Target, an ArsR family transcriptional regulator from Microbacteriaceae: MTHPFEVLAEPIRRRIVEVLAVGEHSAGQLADVIGHEFAVGRTSVSHHLRTLRDNDFVIVAVELSSRLYRLNPEALDQLDESVASLFDLWDQRYGYRYDRDPLPPESTTPRRSHRLHGEGSRLRRQAGMDPWQSR

Starting design, a 72-residue minibinder: MSRRARRRRVRRYERRLRRLGEDELATIDALAEWLRRLRRRGVGSPRFEAFVDAFVEAVRRVVEERRRRAAQ

Structure prediction before any mutation:
Amino acid sequence: MTHPFEVLAEPIRRRIVEVLAVGEHSAGQLADVIGHEFAVGRTSVSHHLRTLRDNDFVIVAVELSSRLYRLNPEALDQLDESVASLFDLWDQRYGYRYDRDPLPPESTTPRRSHRLHGEGSRLRRQAGMDPWQSR
Amino acid sequence: MSRRARRRRVRRYERRLRRLGEDELATIDALAEWLRRLRRRGVGSPRFEAFVDAFVEAVRRVVEERRRRAAQ
Repeated sequence: MTHPFEVLAEPIRRRIVEVLAVGEHSAGQLADVIGHEFAVGRTSVSHHLRTLRDNDFVIVAVELSSRLYRLNPEALDQLDESVASLFDLWDQRYGYRYDRDPLPPESTTPRRSHRLHGEGSRLRRQAGMDPWQSR
Repeated sequence: MSRRARRRRVRRYERRLRRLGEDELATIDALAEWLRRLRRRGVGSPRFEAFVDAFVEAVRRVVEERRRRAAQ
């Protein structure tokens, strides 16, 4: 189970949800529309559909021997609760809190020298850490 | 939701959003714009609509605030 906002961080998955908001679509119809728009193959679109289904954003229905995908409205209704959990996850990943104040300047010198103005934002501990891969 | 309750919710989101880094806020800004588009299509319940209205406004305010600080 992936956090809902991590699922939605992928532009392709957001576009799939937008297409399904118009109506039910088969996997083939989604592969055609999404594959053309993003220049990706059927396997890539199928992978995104699996991720959406496994995280309850879409539902598969069988009608007249066809498999049709539709949007799960309950997933949308739960997004307000997901905001609180997302902020908690990000707090845990970075280990820091920016209490009630504006964000600190992004520039941070390595360790202790304030005479050196390095690339503080690139020296953040998120090198090799993606805020969207929290579990 | 009443106007007072909505304003309180917006301020609560603002406080949390102000703690985000640049990359996180940029991602949230993209999600907020997507939520706004989805709301215009009429999907979801009144609960979803109330959430989107407050959250999108809060994101807009925080993004604008940072832009003003960067320009000064």

The site combines a hydrophobic surface (target F5, L8, V17, L76, L79, V83, F87 and W90) with acidic residues along its edges (target E18, D77, D80, D88 and D91). The binder lays three helices against it. Every structure and binding outcome here is computed, and none is measured. Mutations always refer to the binder, and each variant is built on the running best, initially the starting design.

E24Q changes a helix 2 glutamate that rests against target W90 and Y94. The variant is a keeper, predicted to bind the target better, and becomes the running best. The pose shifts, Q24 meets target W90 and M129, and binder I28 loses contact with target F5. A neutral amide of similar size probably costs less to shield from water beside a tryptophan than a carboxylate does.

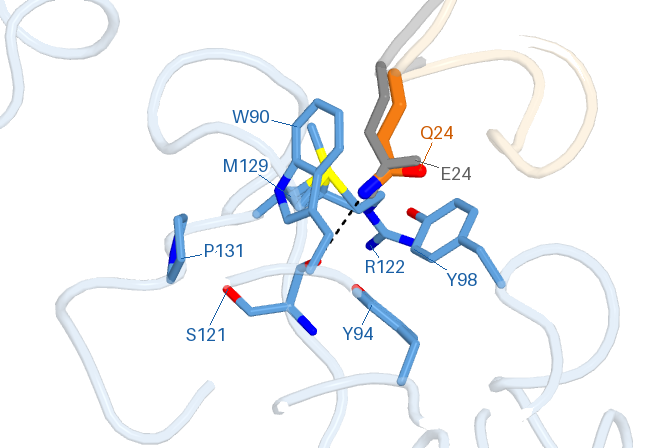
E24Q near target W90, Y94 and M129, with the old side chain gray, the new one orange and target residues blue. Only one of the repeated predictions is pictured each time, with dashes for its possible hydrogen bonds; the discussion ignores those that don't recur across predictions.

Y13R and A30F alter two marginal contacts: Y13 in helix 1 grazes target D80, V83 and F87, and A30 in helix 2 grazes target R14. As long as this pair is included, the binder is expected to underperform the running best by a wide margin. No reliable complex emerges. A phenyl ring may not fit where alanine sat, or arginine may suit the nonpolar neighbors poorly, but the effects cannot be separated.

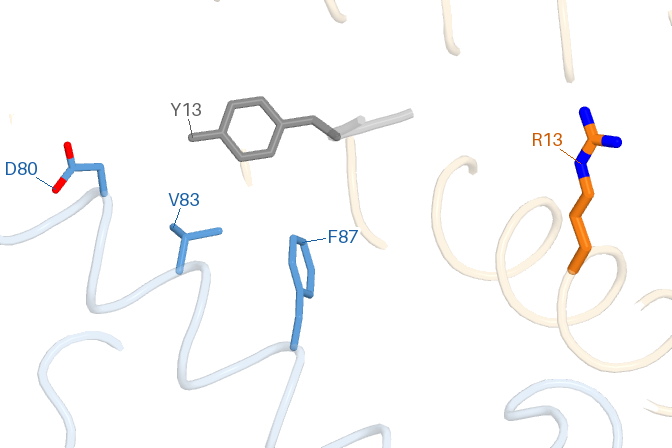
Y13R laid onto the earlier pose, with target D80, V83 and F87.

W34F and V43P come next. W34 in helix 2 lies against target L8, R14, V17 and E18, hydrogen bonding to E18 and the R14 backbone, while loop residue V43 touches target A21, L71 and L76. Versus the running best, the variant is predicted to bind about equally well, and it is not retained. In a shifted pose, F34 keeps the packing without the hydrogen bonds, and P43 has no steady partner. Aromatic packing may matter more here than those bonds.

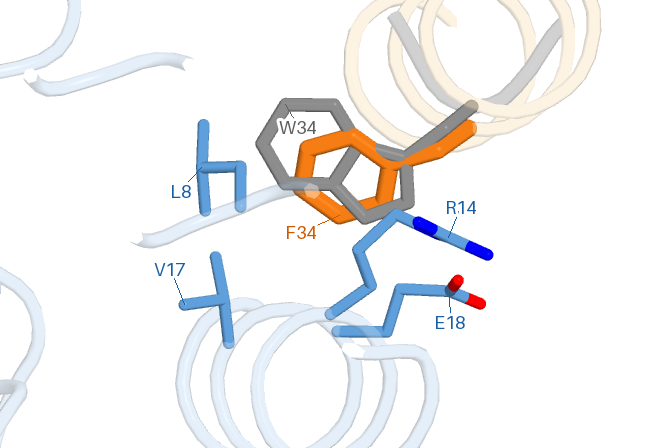
W34F with target L8, R14, V17 and E18.

G21D, A30I and L38N are combined. G21 is a loop residue with no lasting target contact, A30 brushes target R14, and L38 in helix 2 sits against target V17, E18 and L76. This variant is modelled to bind far less tightly than the running best, and its placement is uncertain. Asparagine in a largely hydrophobic contact is a plausible cause, as are crowding at position 30 and the loss of a flexible glycine.

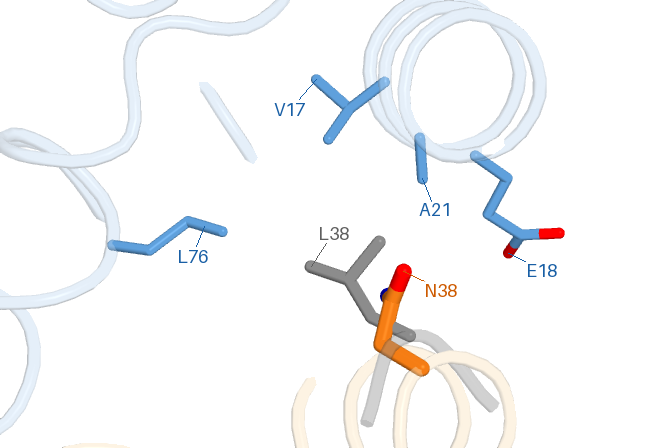
L38N laid onto the earlier pose, with target V17, E18, A21 and L76.

Q24F and F55H replace the glutamine against target W90 and M129 and a helix 3 phenylalanine against target V83. In predicted binding, the advantage goes decisively to the running best. The variant finds no dependable pose. Histidine is a more polar partner for valine, and a rigid ring at position 24 may be hard to accommodate; either could be responsible.

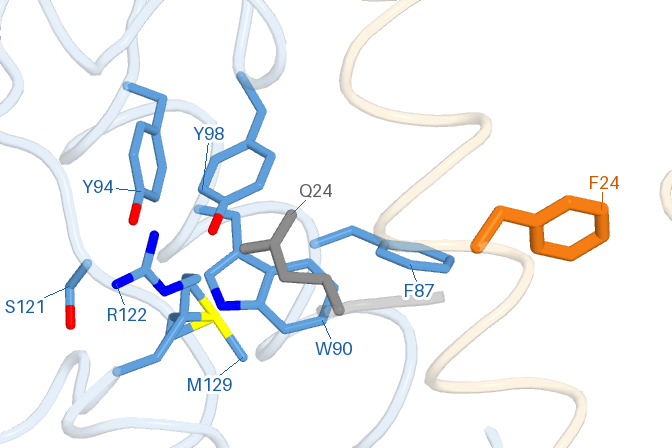
Q24F superimposed on the earlier pose, near target W90, Y94 and M129.

Y13P alone replaces the tyrosine that lightly touches target D80, V83 and F87. The variant is one to drop, with much worse predicted binding. The pose moves and P13 makes no steady contact. Such light contacts hardly explain the loss. Proline cannot donate a backbone hydrogen bond and probably distorts helix 1, which presents other binder residues to the target.

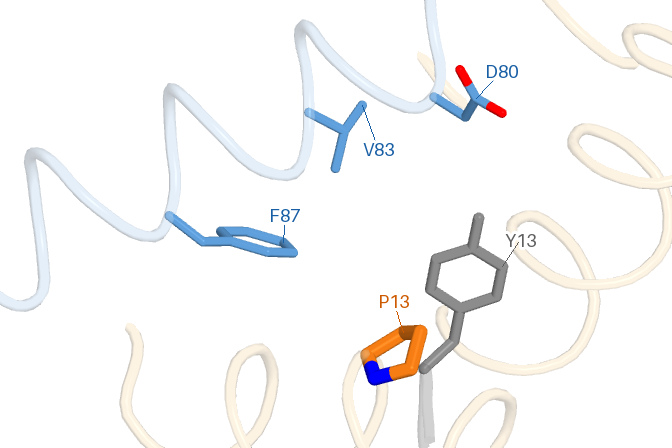
Y13P with target D80, V83 and F87.

R6Y, I28L and R41K span helices 1 and 2. R6 has no steady target contact, I28 touches target W90, and R41 lies on target A21 and V22, close to the like charge of target R15. With all three included, the binder is expected to outbind the running best, and it takes over that role. The pose shifts: Y6 remains unengaged, L28 reaches both target F87 and W90, and K41 keeps target A21 without the close approach to R15. Better aromatic packing and reduced repulsion may both help, though no mutation is isolated.

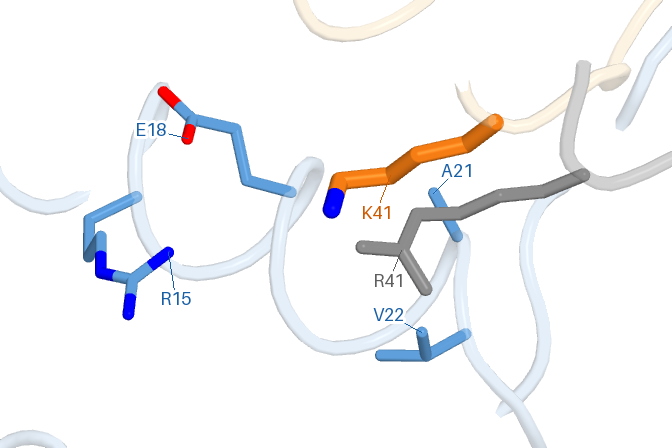
R41K with target R15, E18, A21 and V22.

L17P, R19F and F55E change three interface residues. In helix 1, L17 touches target F87 and R19 forms a salt bridge with target D91; in helix 3, F55 covers target V83. Versus the running best, the variant is predicted to bind far worse, with no trustworthy arrangement on the target. Each change has a plausible cost: a proline within a helix, a lost ion pair, and a charge facing a hydrophobic side chain.

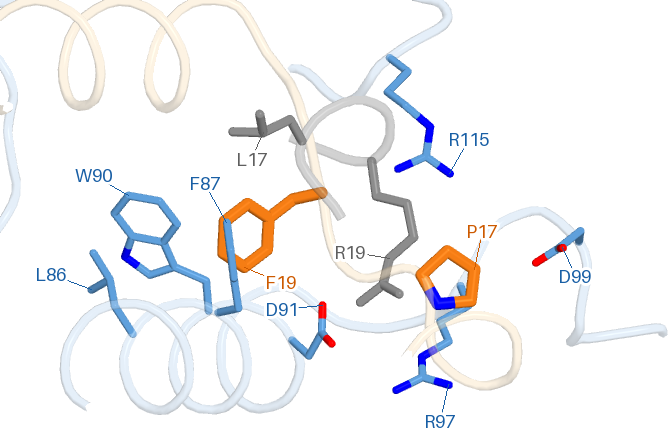
R19F and L17P laid onto the earlier pose, near target F87, W90 and D91.

E22D accompanies W34F. E22 in helix 2 has no steady partner, while W34 still packs and hydrogen bonds around target R14 and E18. This variant is modelled to bind about as tightly as the running best and is set aside. D22 stays unengaged, and F34 again keeps only the packing. As the pose shifts, binder L28 gains target F5 and binder R16 loses its salt bridge to target D88, changes that may offset each other.

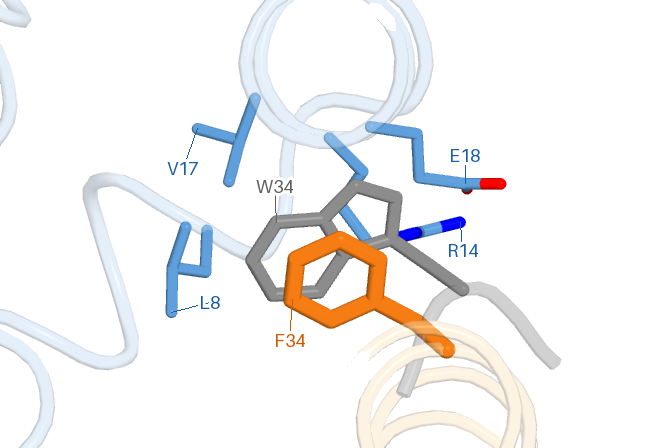
W34F in the E22D variant, with target L8, R14, V17 and E18.

W34F is then tested alone, replacing the indole that touches target L8, R14, V17 and E18 and hydrogen bonds there. Against the running best, predicted binding is a tie, so W34 stays. F34 holds the same neighbors, and in the adjusted pose binder L28 gains target F5 and binder F48 gains target L79. The hydrogen bonds appear dispensable when a hydrophobic ring fills the site, perhaps because packing elsewhere compensates.

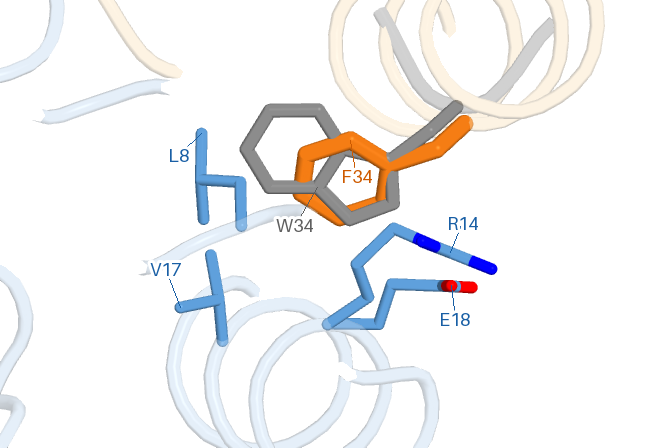
The single mutation W34F with target L8, R14, V17 and E18.

R16Y is paired with L31F. R16 in helix 1 lies on target F87, hydrogen bonds to its backbone and forms salt bridges with target D88 and D91; L31 in helix 2 touches target F5. The variant brings no predicted gain or loss and is not kept. Y16 retains only the F87 packing, whereas F31 spans target F5, V83 and W132. The pose shifts, and binder A30 also reaches target W132. Added hydrophobic contact may be balancing the lost polar interactions.

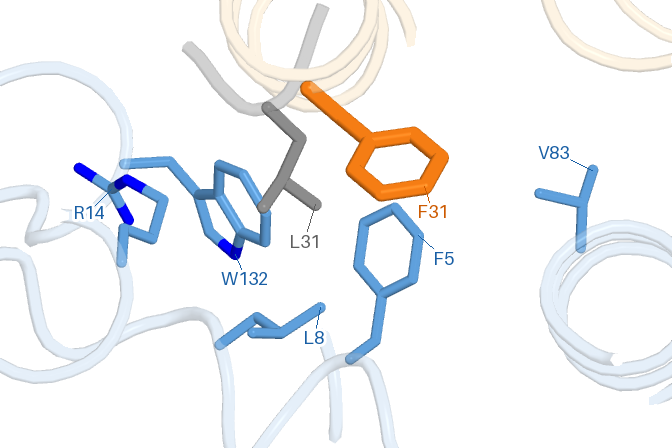
L31F in the R16Y variant, with target F5, L8, R14, V83 and W132.

E22N is paired with L31F, changing the unengaged glutamate and the leucine against target F5. With both included, the binder is expected to outbind the running best, and both are carried forward. N22 touches target D99 and L103 and hydrogen bonds to the target D101 backbone, while F31 again spans target F5, V83 and W132. In the shifted pose, binder L28 gains target F5 and binder A30 gains target W132, although binder R16 and S45 each lose a backbone hydrogen bond. A neutral amide probably approaches this acidic loop more easily than glutamate or aspartate. The difference from the preceding variant could reflect N22, the retained R16 or both.

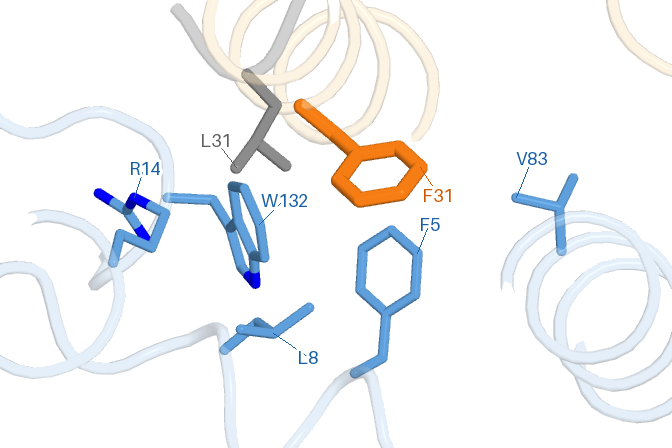
L31F in the E22N variant, with target F5, L8, R14, V83 and W132.

R19N, L35K and F55L follow. R19 pairs with target D91 and rests on target Y96, L35 in helix 2 skims target L79, and F55 contacts target V83. Versus the running best, the variant is predicted to bind much worse, and it cannot be placed with confidence. Asparagine cannot keep the salt bridge, lysine brings charge toward a nonpolar patch, and leucine offers less surface than phenylalanine. Their shares of the loss are unknown.

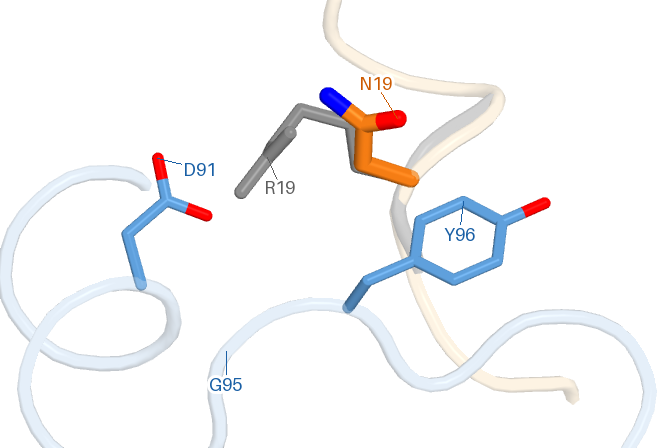
R19N laid onto the earlier pose, with target D91, G95 and Y96.

Q24R and W34Y alter the glutamine on target W90 and the tryptophan among target L8, R14, V17 and E18. This variant is modelled to bind far less tightly than the running best, without a well-defined complex. Since phenylalanine is tolerated at position 34, a smaller ring alone is an unlikely explanation. The tyrosine hydroxyl may fit poorly, or a long, charged side chain at position 24 may be unwelcome.

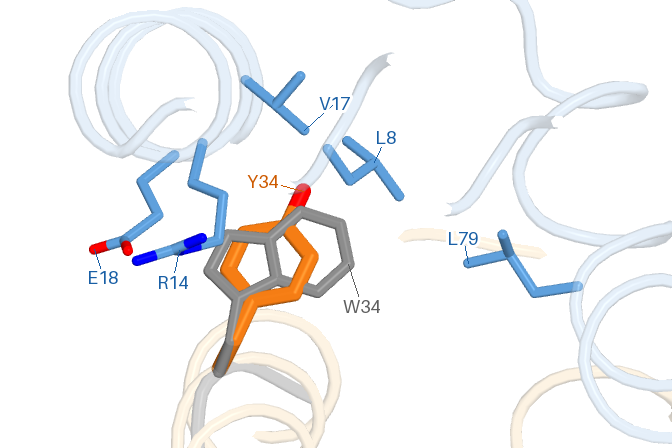
W34Y superimposed on the earlier pose, with target L8, R14, V17, E18 and L79.

Y13D, L25E and R47V touch all three helices. Y13 brushes target D80 and F87, L25 lies on target L103, and R47 rests on target D77, hydrogen bonds to its backbone and pairs with target D80. In predicted binding, the running best holds a large advantage, and the variant has no reliable pose. Adding acids and removing an arginine probably works against this acidic surface, and L25E also gives up a hydrophobic contact.

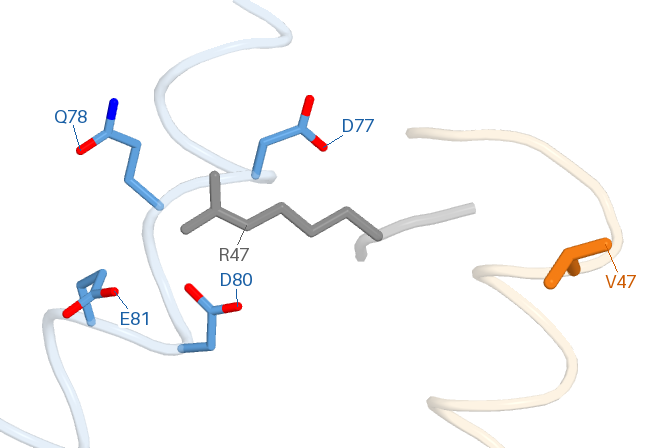
R47V laid onto the earlier pose, with target D77, Q78, D80 and E81.

R18K and F48I replace a helix 1 arginine that grazes target Y96 and Y98 and a helix 3 phenylalanine against target L76. The variant is one to drop, predicted to bind far worse, and its position on the target is unresolved. Because R18K preserves charge at a light contact, suspicion falls on the shorter, beta-branched isoleucine, but neither mutation is tested alone.

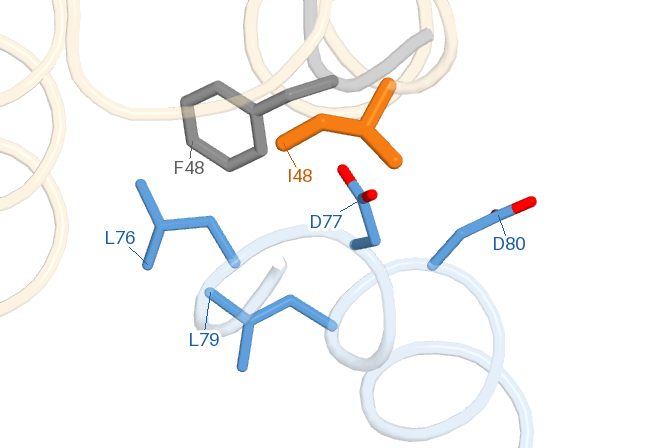
F48I with target L76, D77, L79 and D80.

K41A and R69E remove two positive charges. K41 lies along target E18, A21 and V22, and R69 in helix 3 hydrogen bonds to target Y98. With these included, the binder is expected to track the running best closely, and they are not adopted. A41 keeps target A21, E69 has no steady partner, and binder V43 gains target L71. Both mutated positions seem peripheral, and a positive charge at position 41 appears unnecessary.

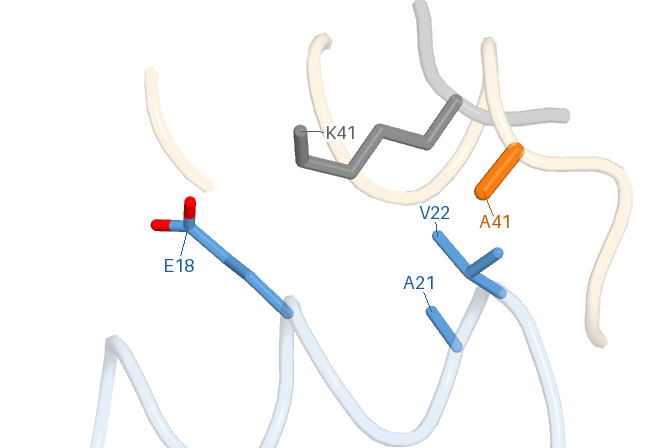
K41A with target E18, A21 and V22.

A26L, D29L and V63A lie near the target's C-terminal stretch. A26 skims target L103 and Q133, D29 forms a salt bridge with target R111, and V63 lightly touches target L103. Versus the running best, the variant is predicted to bind about equally well and is not carried forward. L26 settles against target L103, A63 still brushes it, and L29 loses the salt bridge. Binder S45 regains its backbone hydrogen bond to target D77. These gains and losses may cancel.

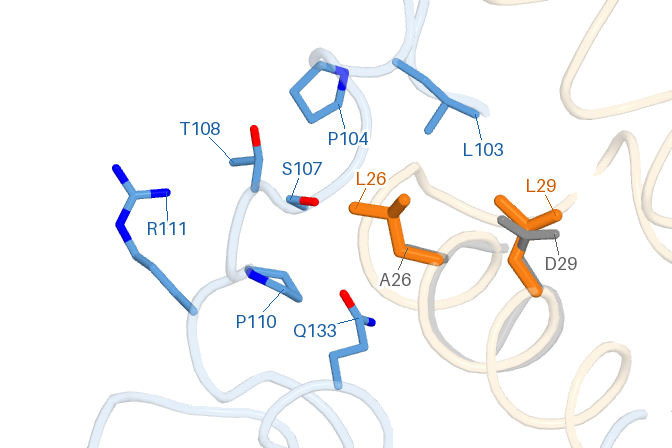
A26L and D29L near target L103, R111 and Q133.

T27M, E33S and R67H change a threonine against target W132, a glutamate with no steady contact, and an arginine bonded to the target P104 backbone. This variant is modelled to bind about as tightly as the running best, which stays unchanged. M27 extends to target F5 and Q133, S33 hydrogen bonds to target R135, and H67 keeps its bond while adding target L103 and E106. The richer contacts do not explain the tie, although contacts with flexible target loops may be worth little.

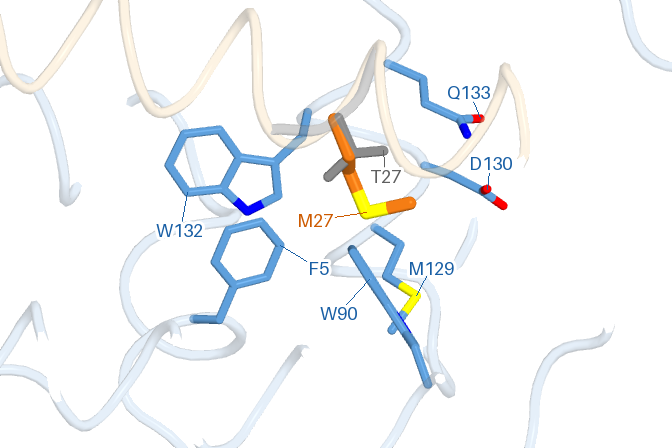
T27M near target F5, W90, W132 and Q133.

The overall best design carries R6Y, E22N, E24Q, I28L, L31F and R41K. It has a confidently modelled interface and is predicted to bind far better than the starting design.

Final sequence: MSRRAYRRRVRRYERRLRRLGNDQLATLDAFAEWLRRLRRKGVGSPRFEAFVDAFVEAVRRVVEERRRRAAQ

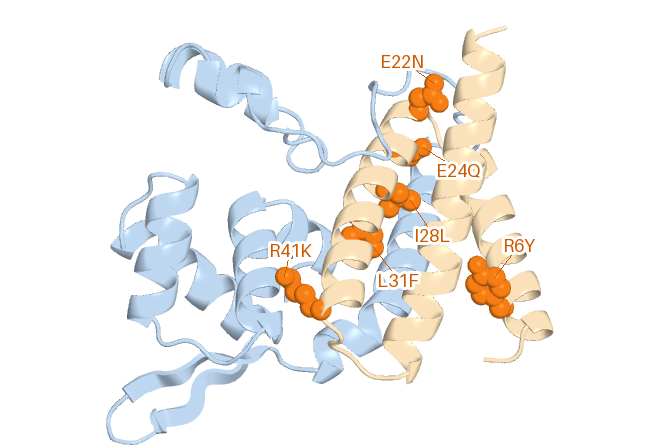
The final complex, with the target pale blue, the binder pale orange and side chains that differ from the start as orange spheres.

The predictions favor a hydrophobic center, with binder L17, L20, L28 and F31 covering target F5, V83, F87, W90 and W132, and binder F48, F51 and F55 covering target L76, L79, D80 and V83. Binder position 34 accepts tryptophan or phenylalanine, with L38 alongside on target V17. At the edges, the favored design keeps binder R9, R16, R19, R37 and R47 opposite target acids. It has neutral amides at position 24, beside target W90, and position 22, beside the acidic loop. Only E24Q is a gain isolated by a single mutation, while binder positions 26, 27, 29, 41, 67 and 69 appear permissive.

The predictions disfavor proline in helix 1. With less certainty, because the mutations come in groups, they also argue against bulk at binder position 30, phenylalanine or arginine at 24, tyrosine at 34, polar residues at 25, 35 and 38, replacing F48 or F55, and removing R19 or R47.